# Substitutions in an antibody Fv against a Prauserella zinc-finger protein

The target was a transcription factor zinc-finger domain-containing protein from Prauserella, or possibly one domain of it: MSNMSDAVPCPRCHGQGVVLTAKIVRTQELIRICDECDAVWPPDADLDVRRFVDFGTYMERQGFPGLWDEIVEL

The starting antibody Fv was: VH: EVQLVESGGGLVQPGGSLRLSCAASGFTISSYSTHWVRQAPGKGLEWVAVINTNSGYTAYADSVKGRFTISADTSKNTAYLQMNSLRAEDTAVYYCARIGGGFNMALAYWGQGTLVTVSS VL: DIQMTQSPSSLSASVGDRVTITCRASQDILFFVAWYQQKPGKAPKLLIYSADDLQSGVPSRFSGSGSGTDFTLTISSLQPEDFATYYCQQDHALRLTFGQGTKVEIK

Predicted starting complex, target first:
């Protein structure tokens, strides 16, 4: 859904990347992630520049590697 | 339904050892981090340890590091807390708890607790 | 470790009162704060996660707010079943830390 009509310029990196929807393979949970700066937001959340988490940090909090092969872009 | 059941608490002398079990049902323990949290009589909550069986990550509170070991047996869907060199200040109700998952990293599911008393 | 400082340590209130409990983190934890309710002899119960997200089954009179280092739990109209001890907790890291608790007592 996000890659059809919902691609959004990333507010964290000033539009250098776009915010995609991805799924964490191990848990099937959804995230929103910038393809350039790796900022992560909850699904369905506003892309508030004050409420992002770095992808590496987000995955480490859950005990997973901070690697893009752990997620599937939707 | 998600359930966590602690067992293995009891009375033990200082310097003794005890192993607590956290039997999980309604989910697979490899899918979520499992935590131990304790509460001394009349006191607040104190985080003790965490395990994520996928990454192998473990961490411990400074107060128990070197004495306690968290582990899991995924074939039994059970987490464990091995407690060695027990001290009087380890007297507490011990809870196991599971995160909610996804962005909910808070402890959404708790067992009923098991009491450990360390006394001569 | 990240220190969580709750205030007040205790308070007395009447049914129907608006109750506010605060929690301060020793460093920026973004929005990764949870709030728990605990009654004597029972395990804690999650009320709020991610600073302002209501856990399923929790009454809407409970709400959370804040970001960064300062966070608030509000009970808009205190009910008899809300007399309990409340804890904040950070989940920014896997090494969790709790506030010292706030006991809400009947006036």

The target site combined helical residues (T57, Y58, E60, R61, Q62), strand residues (E29, V40, W41) and loops (R26, T27, P42, R50 to V53, G63, F64). Antibody residues are marked VH or VL and numbered sequentially along each chain.

All structures and binding effects here were predicted by computation rather than measured. Each round modified the best design so far, beginning with an Fv that could not be placed reliably on the target.

## Round 1: VH S33P and VH S55W

VH S33P in CDR-H1 and VH S55W in CDR-H2 together ranked lower than the start. Two small hydroxyl side chains gave way to a backbone-restricting proline and a bulky indole. Neither design had a dependable pose, so contacts could not explain the result.

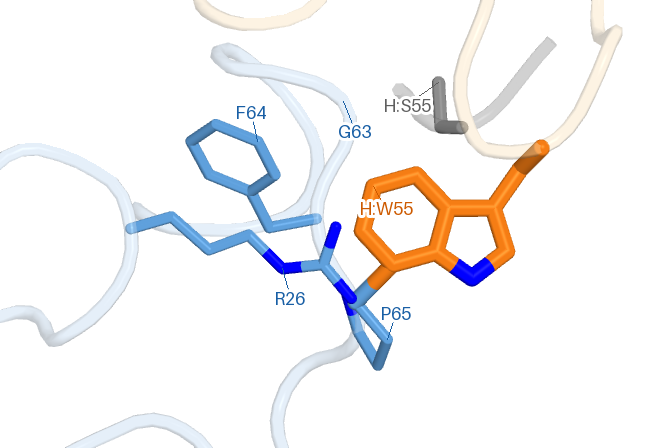
VH S55W near target R26, G63, F64 and P65, with the old side chain gray, the new one orange and target residues blue. Throughout, dashed lines are the polar contacts of just the one model drawn; the description keeps to bonds found in a majority of the models.

## Round 2: VH F103L and VL F31Q

Pairing VH F103L in CDR-H3 with VL F31Q in CDR-L1 was computed to be unfavorable. Both loops lost an aromatic ring, possibly giving up useful packing surface, but the binding geometry stayed uncertain.

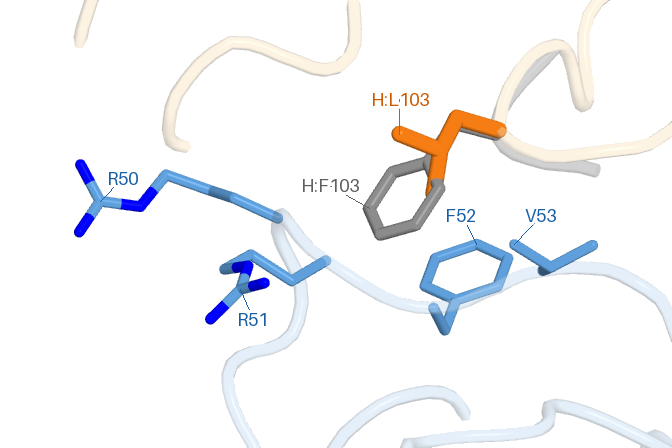
VH F103L with target R50, R51, F52 and V53, the old binder laid onto the new pose.

## Round 3: VH N54R and VL F32V

VH N54R in CDR-H2 and VL F32V in CDR-L1 were expected to hurt as a pair. A short amide became a long, positively charged side chain, and a ring became a small branched one. No trustworthy contacts emerged.

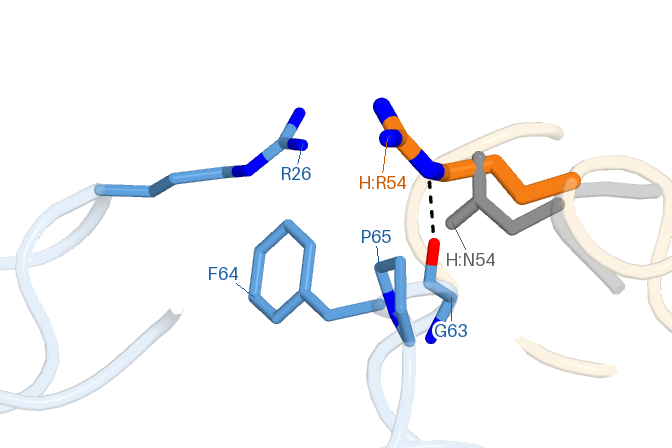
VH N54R with target R26, G63, F64 and P65, the old binder superimposed on the new pose.

## Round 4: VH S33Y and VH N52M

The design with VH S33Y in CDR-H1 and VH N52M in CDR-H2 was inferior by the score. Both substitutions enlarged small polar residues, although crowding remained only a guess without a settled pose.

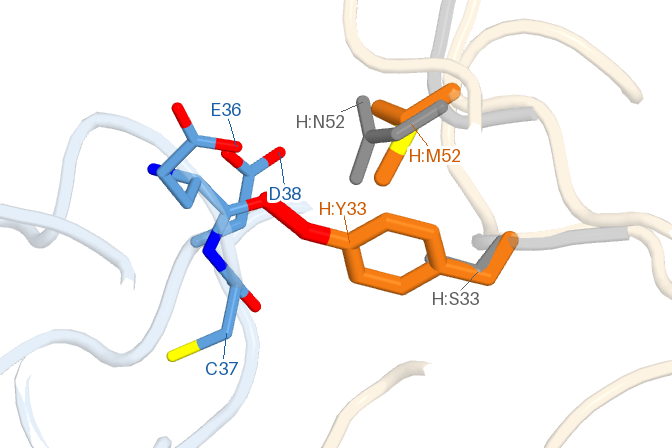
VH S33Y and VH N52M with target E36, C37 and D38, the old binder laid onto the new pose.

## Round 5: VH N52L and VH F103V

Combining VH N52L in CDR-H2 with VH F103V in CDR-H3 lowered the ranking. Leucine kept roughly the size of asparagine without its hydrogen-bonding amide, while valine offered less reach than phenylalanine. The interface remained undefined.

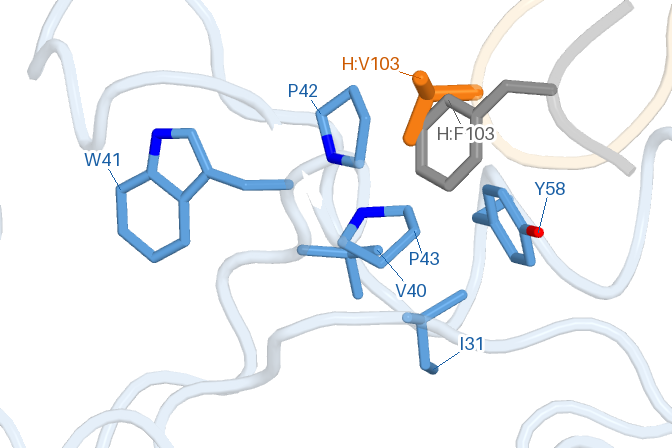
VH F103V with target I31, V40, W41, P42, P43 and Y58.

## Round 6: VL F31Y and VL L94D

VL F31Y in CDR-L1 with VL L94D in CDR-L3 was computed to be unfavorable. The first added a hydroxyl, and the second exchanged a hydrophobic side chain for a carboxylate. Charges are costly to bury, but the placement was too uncertain to show whether that applied.

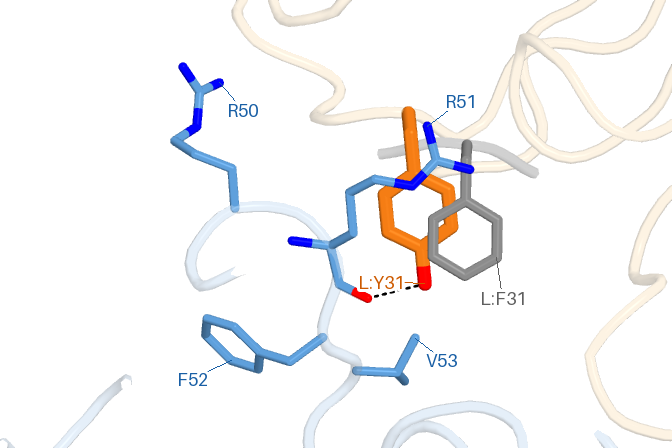
VL F31Y with target R50, R51, F52 and V53.

## Round 7: VL S50T and VL D91N

With VL S50T in CDR-L2 and VL D91N in CDR-L3, the Fv ranked below the start. These conservative changes added a methyl group and removed a negative charge. There were no reliable contacts to account for the drop.

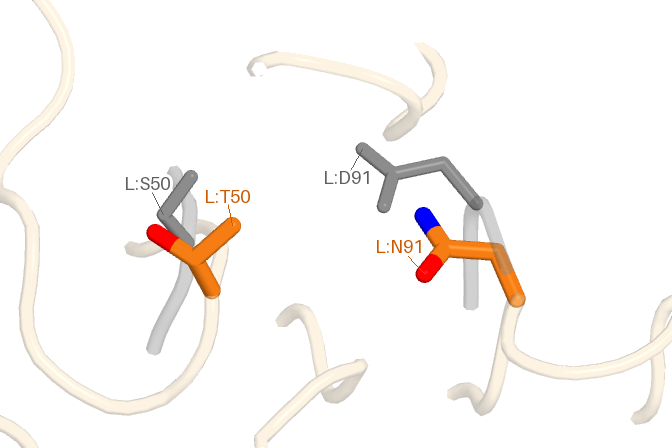
VL S50T and VL D91N, with no target residue close enough to be drawn.

## Round 8: VH F103M and VL H92Y

Together, VH F103M in CDR-H3 and VL H92Y in CDR-L3 were expected to hurt. A rigid ring became a flexible thioether chain, and an imidazole became a larger phenol. How either faced the target was unresolved.

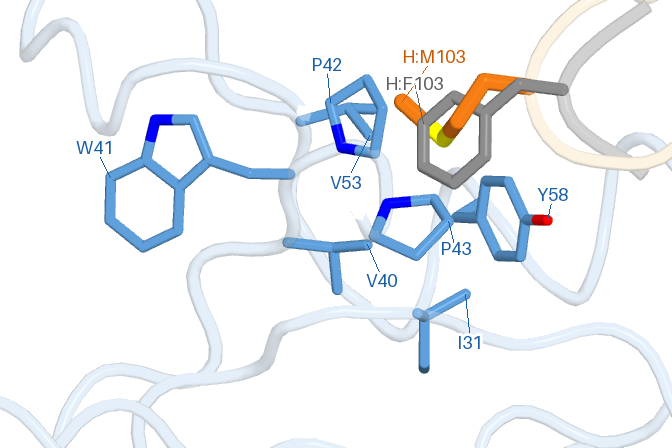
VH F103M with target I31, V40 to P43, V53 and Y58.

## Round 9: VH F103L and VL S50K

VH F103L in CDR-H3, now with VL S50K in CDR-L2, was inferior by the score. An added positive charge might suit this arginine-rich site poorly, but no firm pose supported that inference, and the lost ring could equally have mattered.

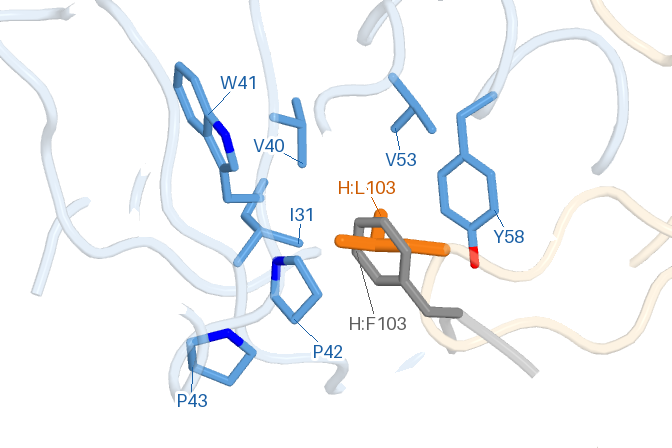
VH F103L with target I31, V40 to P43, V53 and Y58.

## Round 10: VH S55Y and VH F103L

VH S55Y and VH F103L, which added a ring to CDR-H2 and removed one from CDR-H3, ranked lower. Contacts again offered no explanation, and the starting Fv remained the best design so far.

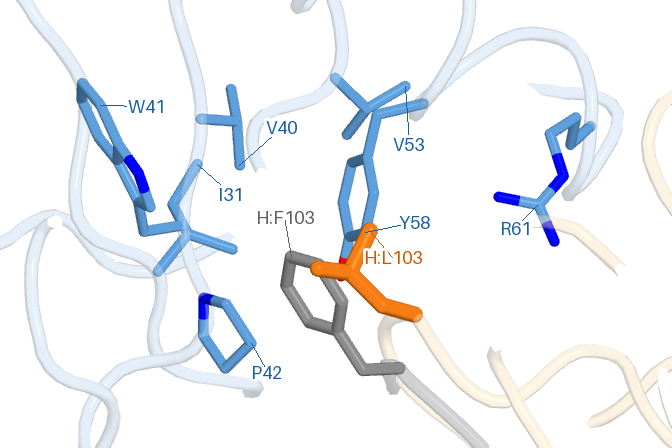
VH F103L with target I31, V40 to P42, V53, Y58 and R61.

## Round 11: VH N52Y and VL S50E

Introducing VH N52Y in CDR-H2 and VL S50E in CDR-L2 was computed to be unfavorable. One replaced a compact amide with a large ring, and the other added a negative charge. The Fv still lacked a well-defined position on the target.

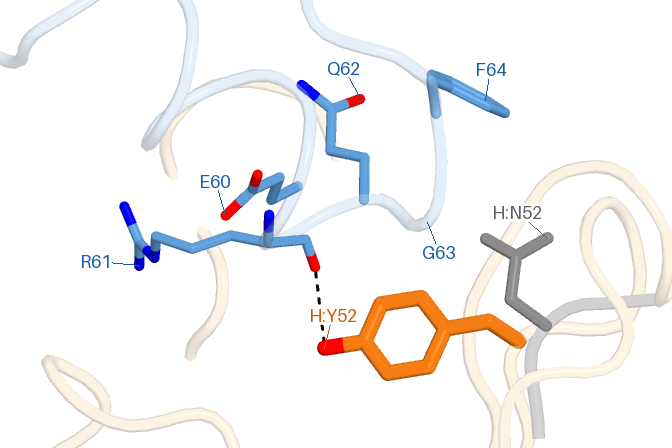
VH N52Y with target E60, R61, Q62, G63 and F64.

## Round 12: VH M105Q and VL F32L

VH M105Q in CDR-H3 and VL F32L in CDR-L1 together ranked higher than the start, and both were carried forward. For the first time the complex had a credible pose. VH Q105 rested against target R61, and VL L32 grazed target V53.

A polar amide may be a better neighbor for arginine than methionine is, and leucine may have relieved bulk while keeping more reach than the valine of round 3. Neither substitution was tested alone, so the credit belonged to the pair.

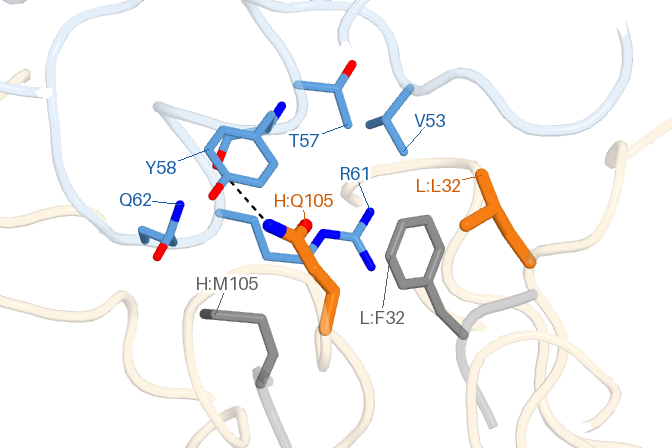
VH M105Q and VL F32L with target V53, T57, Y58, R61 and Q62.

## Round 13: VH S31Q and VL L94G

VH S31Q in CDR-H1 with VL L94G in CDR-L3 ranked far lower than the round 12 design and was dropped. Beforehand, VH S31 had only brushed target Q62, G63 and F64, while VL L94 lay against target R61. Afterward, the pose was no longer dependable.

Glycine removed the side chain that met the arginine and may have loosened the loop, while glutamine may have been too long for its spot. Either could have contributed.

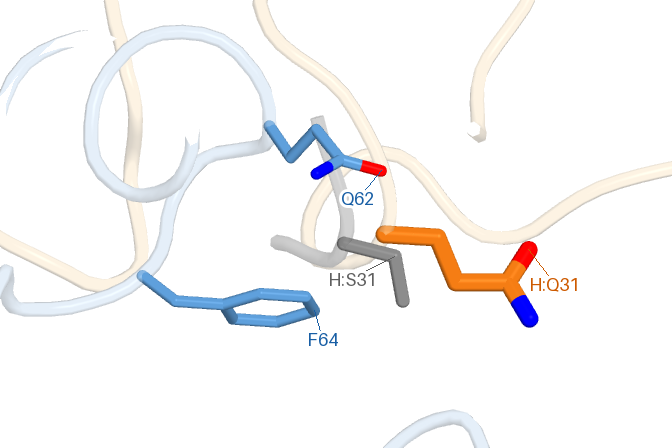
VH S31Q with target Q62 and F64, the variant laid onto the earlier design's pose.

## Round 14: VL S50E and VL L94I

The pairing of VL S50E in CDR-L2 and VL L94I in CDR-L3 was superior by the score, giving a new best design so far. VL S50 had scarcely reached target R51, whereas VL E50 made a salt bridge and a backbone hydrogen bond with it. VL I94 kept the contact with target R61 and extended it to Q62. Nearby, VL H92 gained packing against target T57.

Complementary charge and a better-fitting hydrophobic shape were both plausible reasons. However, VL S50E had also been in the lower-ranked pair of round 11, so that charge did not guarantee a gain.

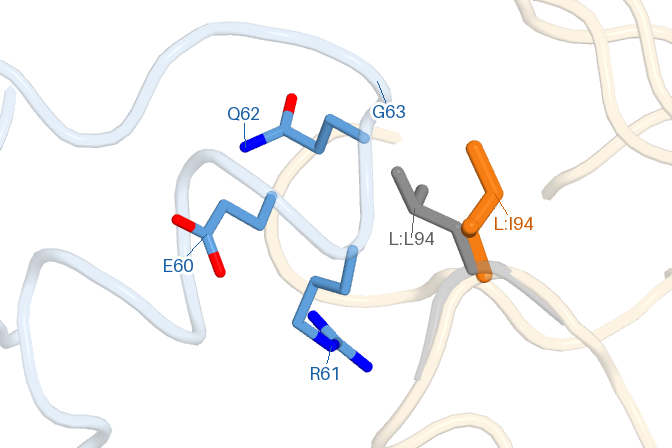
VL L94I with target E60, R61, Q62 and G63, the old binder superimposed on the new pose.

## Round 15: VH I99T and VL H92F

Added to the round 14 design, VH I99T in CDR-H3 and VL H92F in CDR-L3 were expected to help, and both were kept. VH position 99 had no lasting contact with the target before or after. VL F92 sat against target T57, as histidine had, and elsewhere VH S33 gained a hydrogen bond to the backbone of target Q62.

The less polar ring may have suited the methyl group of target T57, and VH T99 may have shifted the loops indirectly. The contacts did not separate these possibilities.

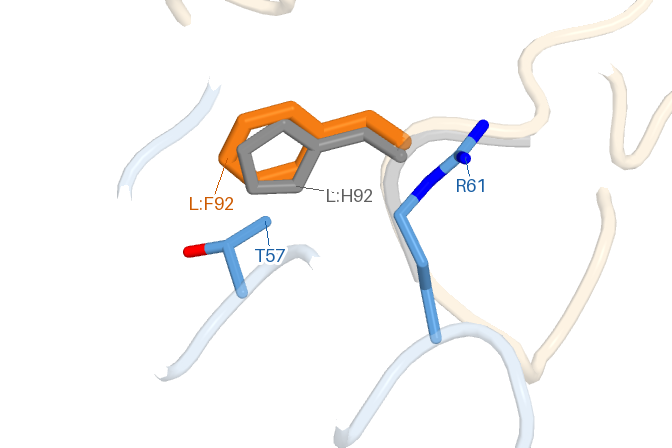
VL H92F with target T57 and R61.

## Round 16: VH N52D and VL L30F

VH N52D in CDR-H2 with VL L30F in CDR-L1 was computed to be strongly unfavorable against the round 15 design and was discarded. VH N52 had hydrogen-bonded to the backbone of target Q62 and leaned on F64, while VL L30 had contacted target V53. The variant could not be placed reliably.

Aspartate resembles asparagine in shape, but its charged side chain cannot donate a hydrogen bond to a backbone carbonyl. That loss, or crowding by the larger phenylalanine, may have disrupted the interface.

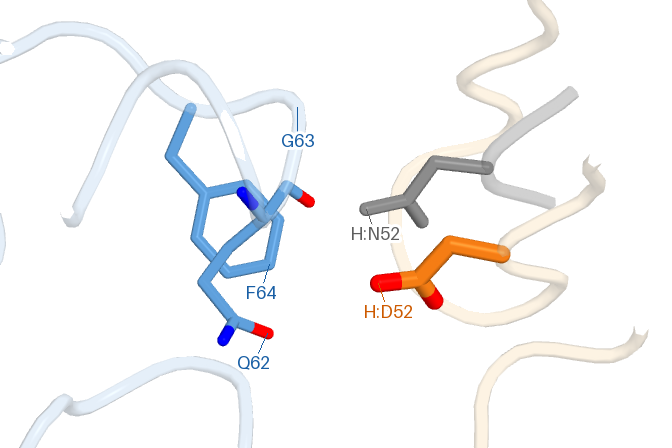
VH N52D with target Q62, G63 and F64.

## The final design and what this target wants

The round 15 design was the best overall and ranked far higher than the start. It carried VH I99T, VH M105Q, VL F32L, VL S50E, VL H92F and VL L94I.

Its sequence was: VH: EVQLVESGGGLVQPGGSLRLSCAASGFTISSYSTHWVRQAPGKGLEWVAVINTNSGYTAYADSVKGRFTISADTSKNTAYLQMNSLRAEDTAVYYCARTGGGFNQALAYWGQGTLVTVSS VL: DIQMTQSPSSLSASVGDRVTITCRASQDILFLVAWYQQKPGKAPKLLIYEADDLQSGVPSRFSGSGSGTDFTLTISSLQPEDFATYYCQQDFAIRLTFGQGTKVEIK

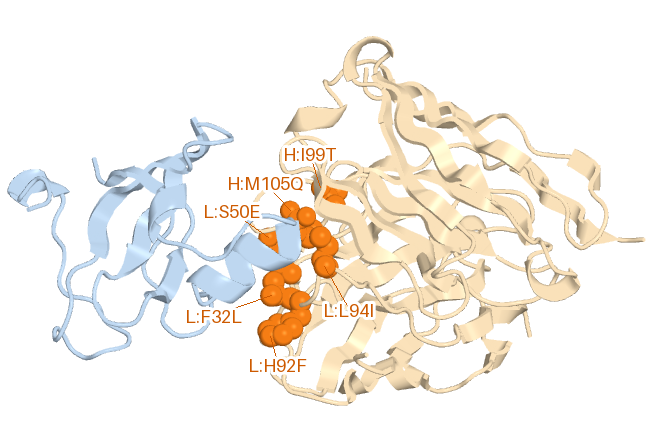
The whole final complex, with the target pale blue, the binder pale orange and side chains that differ from the start as orange spheres.

The predictions favored a binder that engaged two target arginines. Target R51 formed salt bridges with an acidic cluster of VL E50, VL D52 and VL D53. Target R61 paired with VL D91, made backbone hydrogen bonds with VH G102 and VH F103, and was flanked by polar VH Q105 and aliphatic VL L32 and VL I94.

Nonpolar surfaces were matched by hydrophobic side chains. The ring of VH F103 lay against target V40, W41, P42, V53 and Y58, while VL L30 and VL F31 covered target V53, and VL F92 met target T57. Exposed target backbone was matched by small, neutral polar residues: VH S33 and VH N52 hydrogen-bonded to target Q62, VH N54 to target R26, and VH S55 to target G63.

The predictions disfavored designs that removed the VH F103 ring or replaced those small polar residues with bulky, hydrophobic or charged ones. They also disfavored designs lacking the acid at VL position 91 or an aliphatic side chain at VL position 94. The steepest falls came from VH S31Q with VL L94G, and VH N52D with VL L30F. Because substitutions always came in pairs, many before a reliable pose existed, these preferences are firmer for the combinations than for any single residue.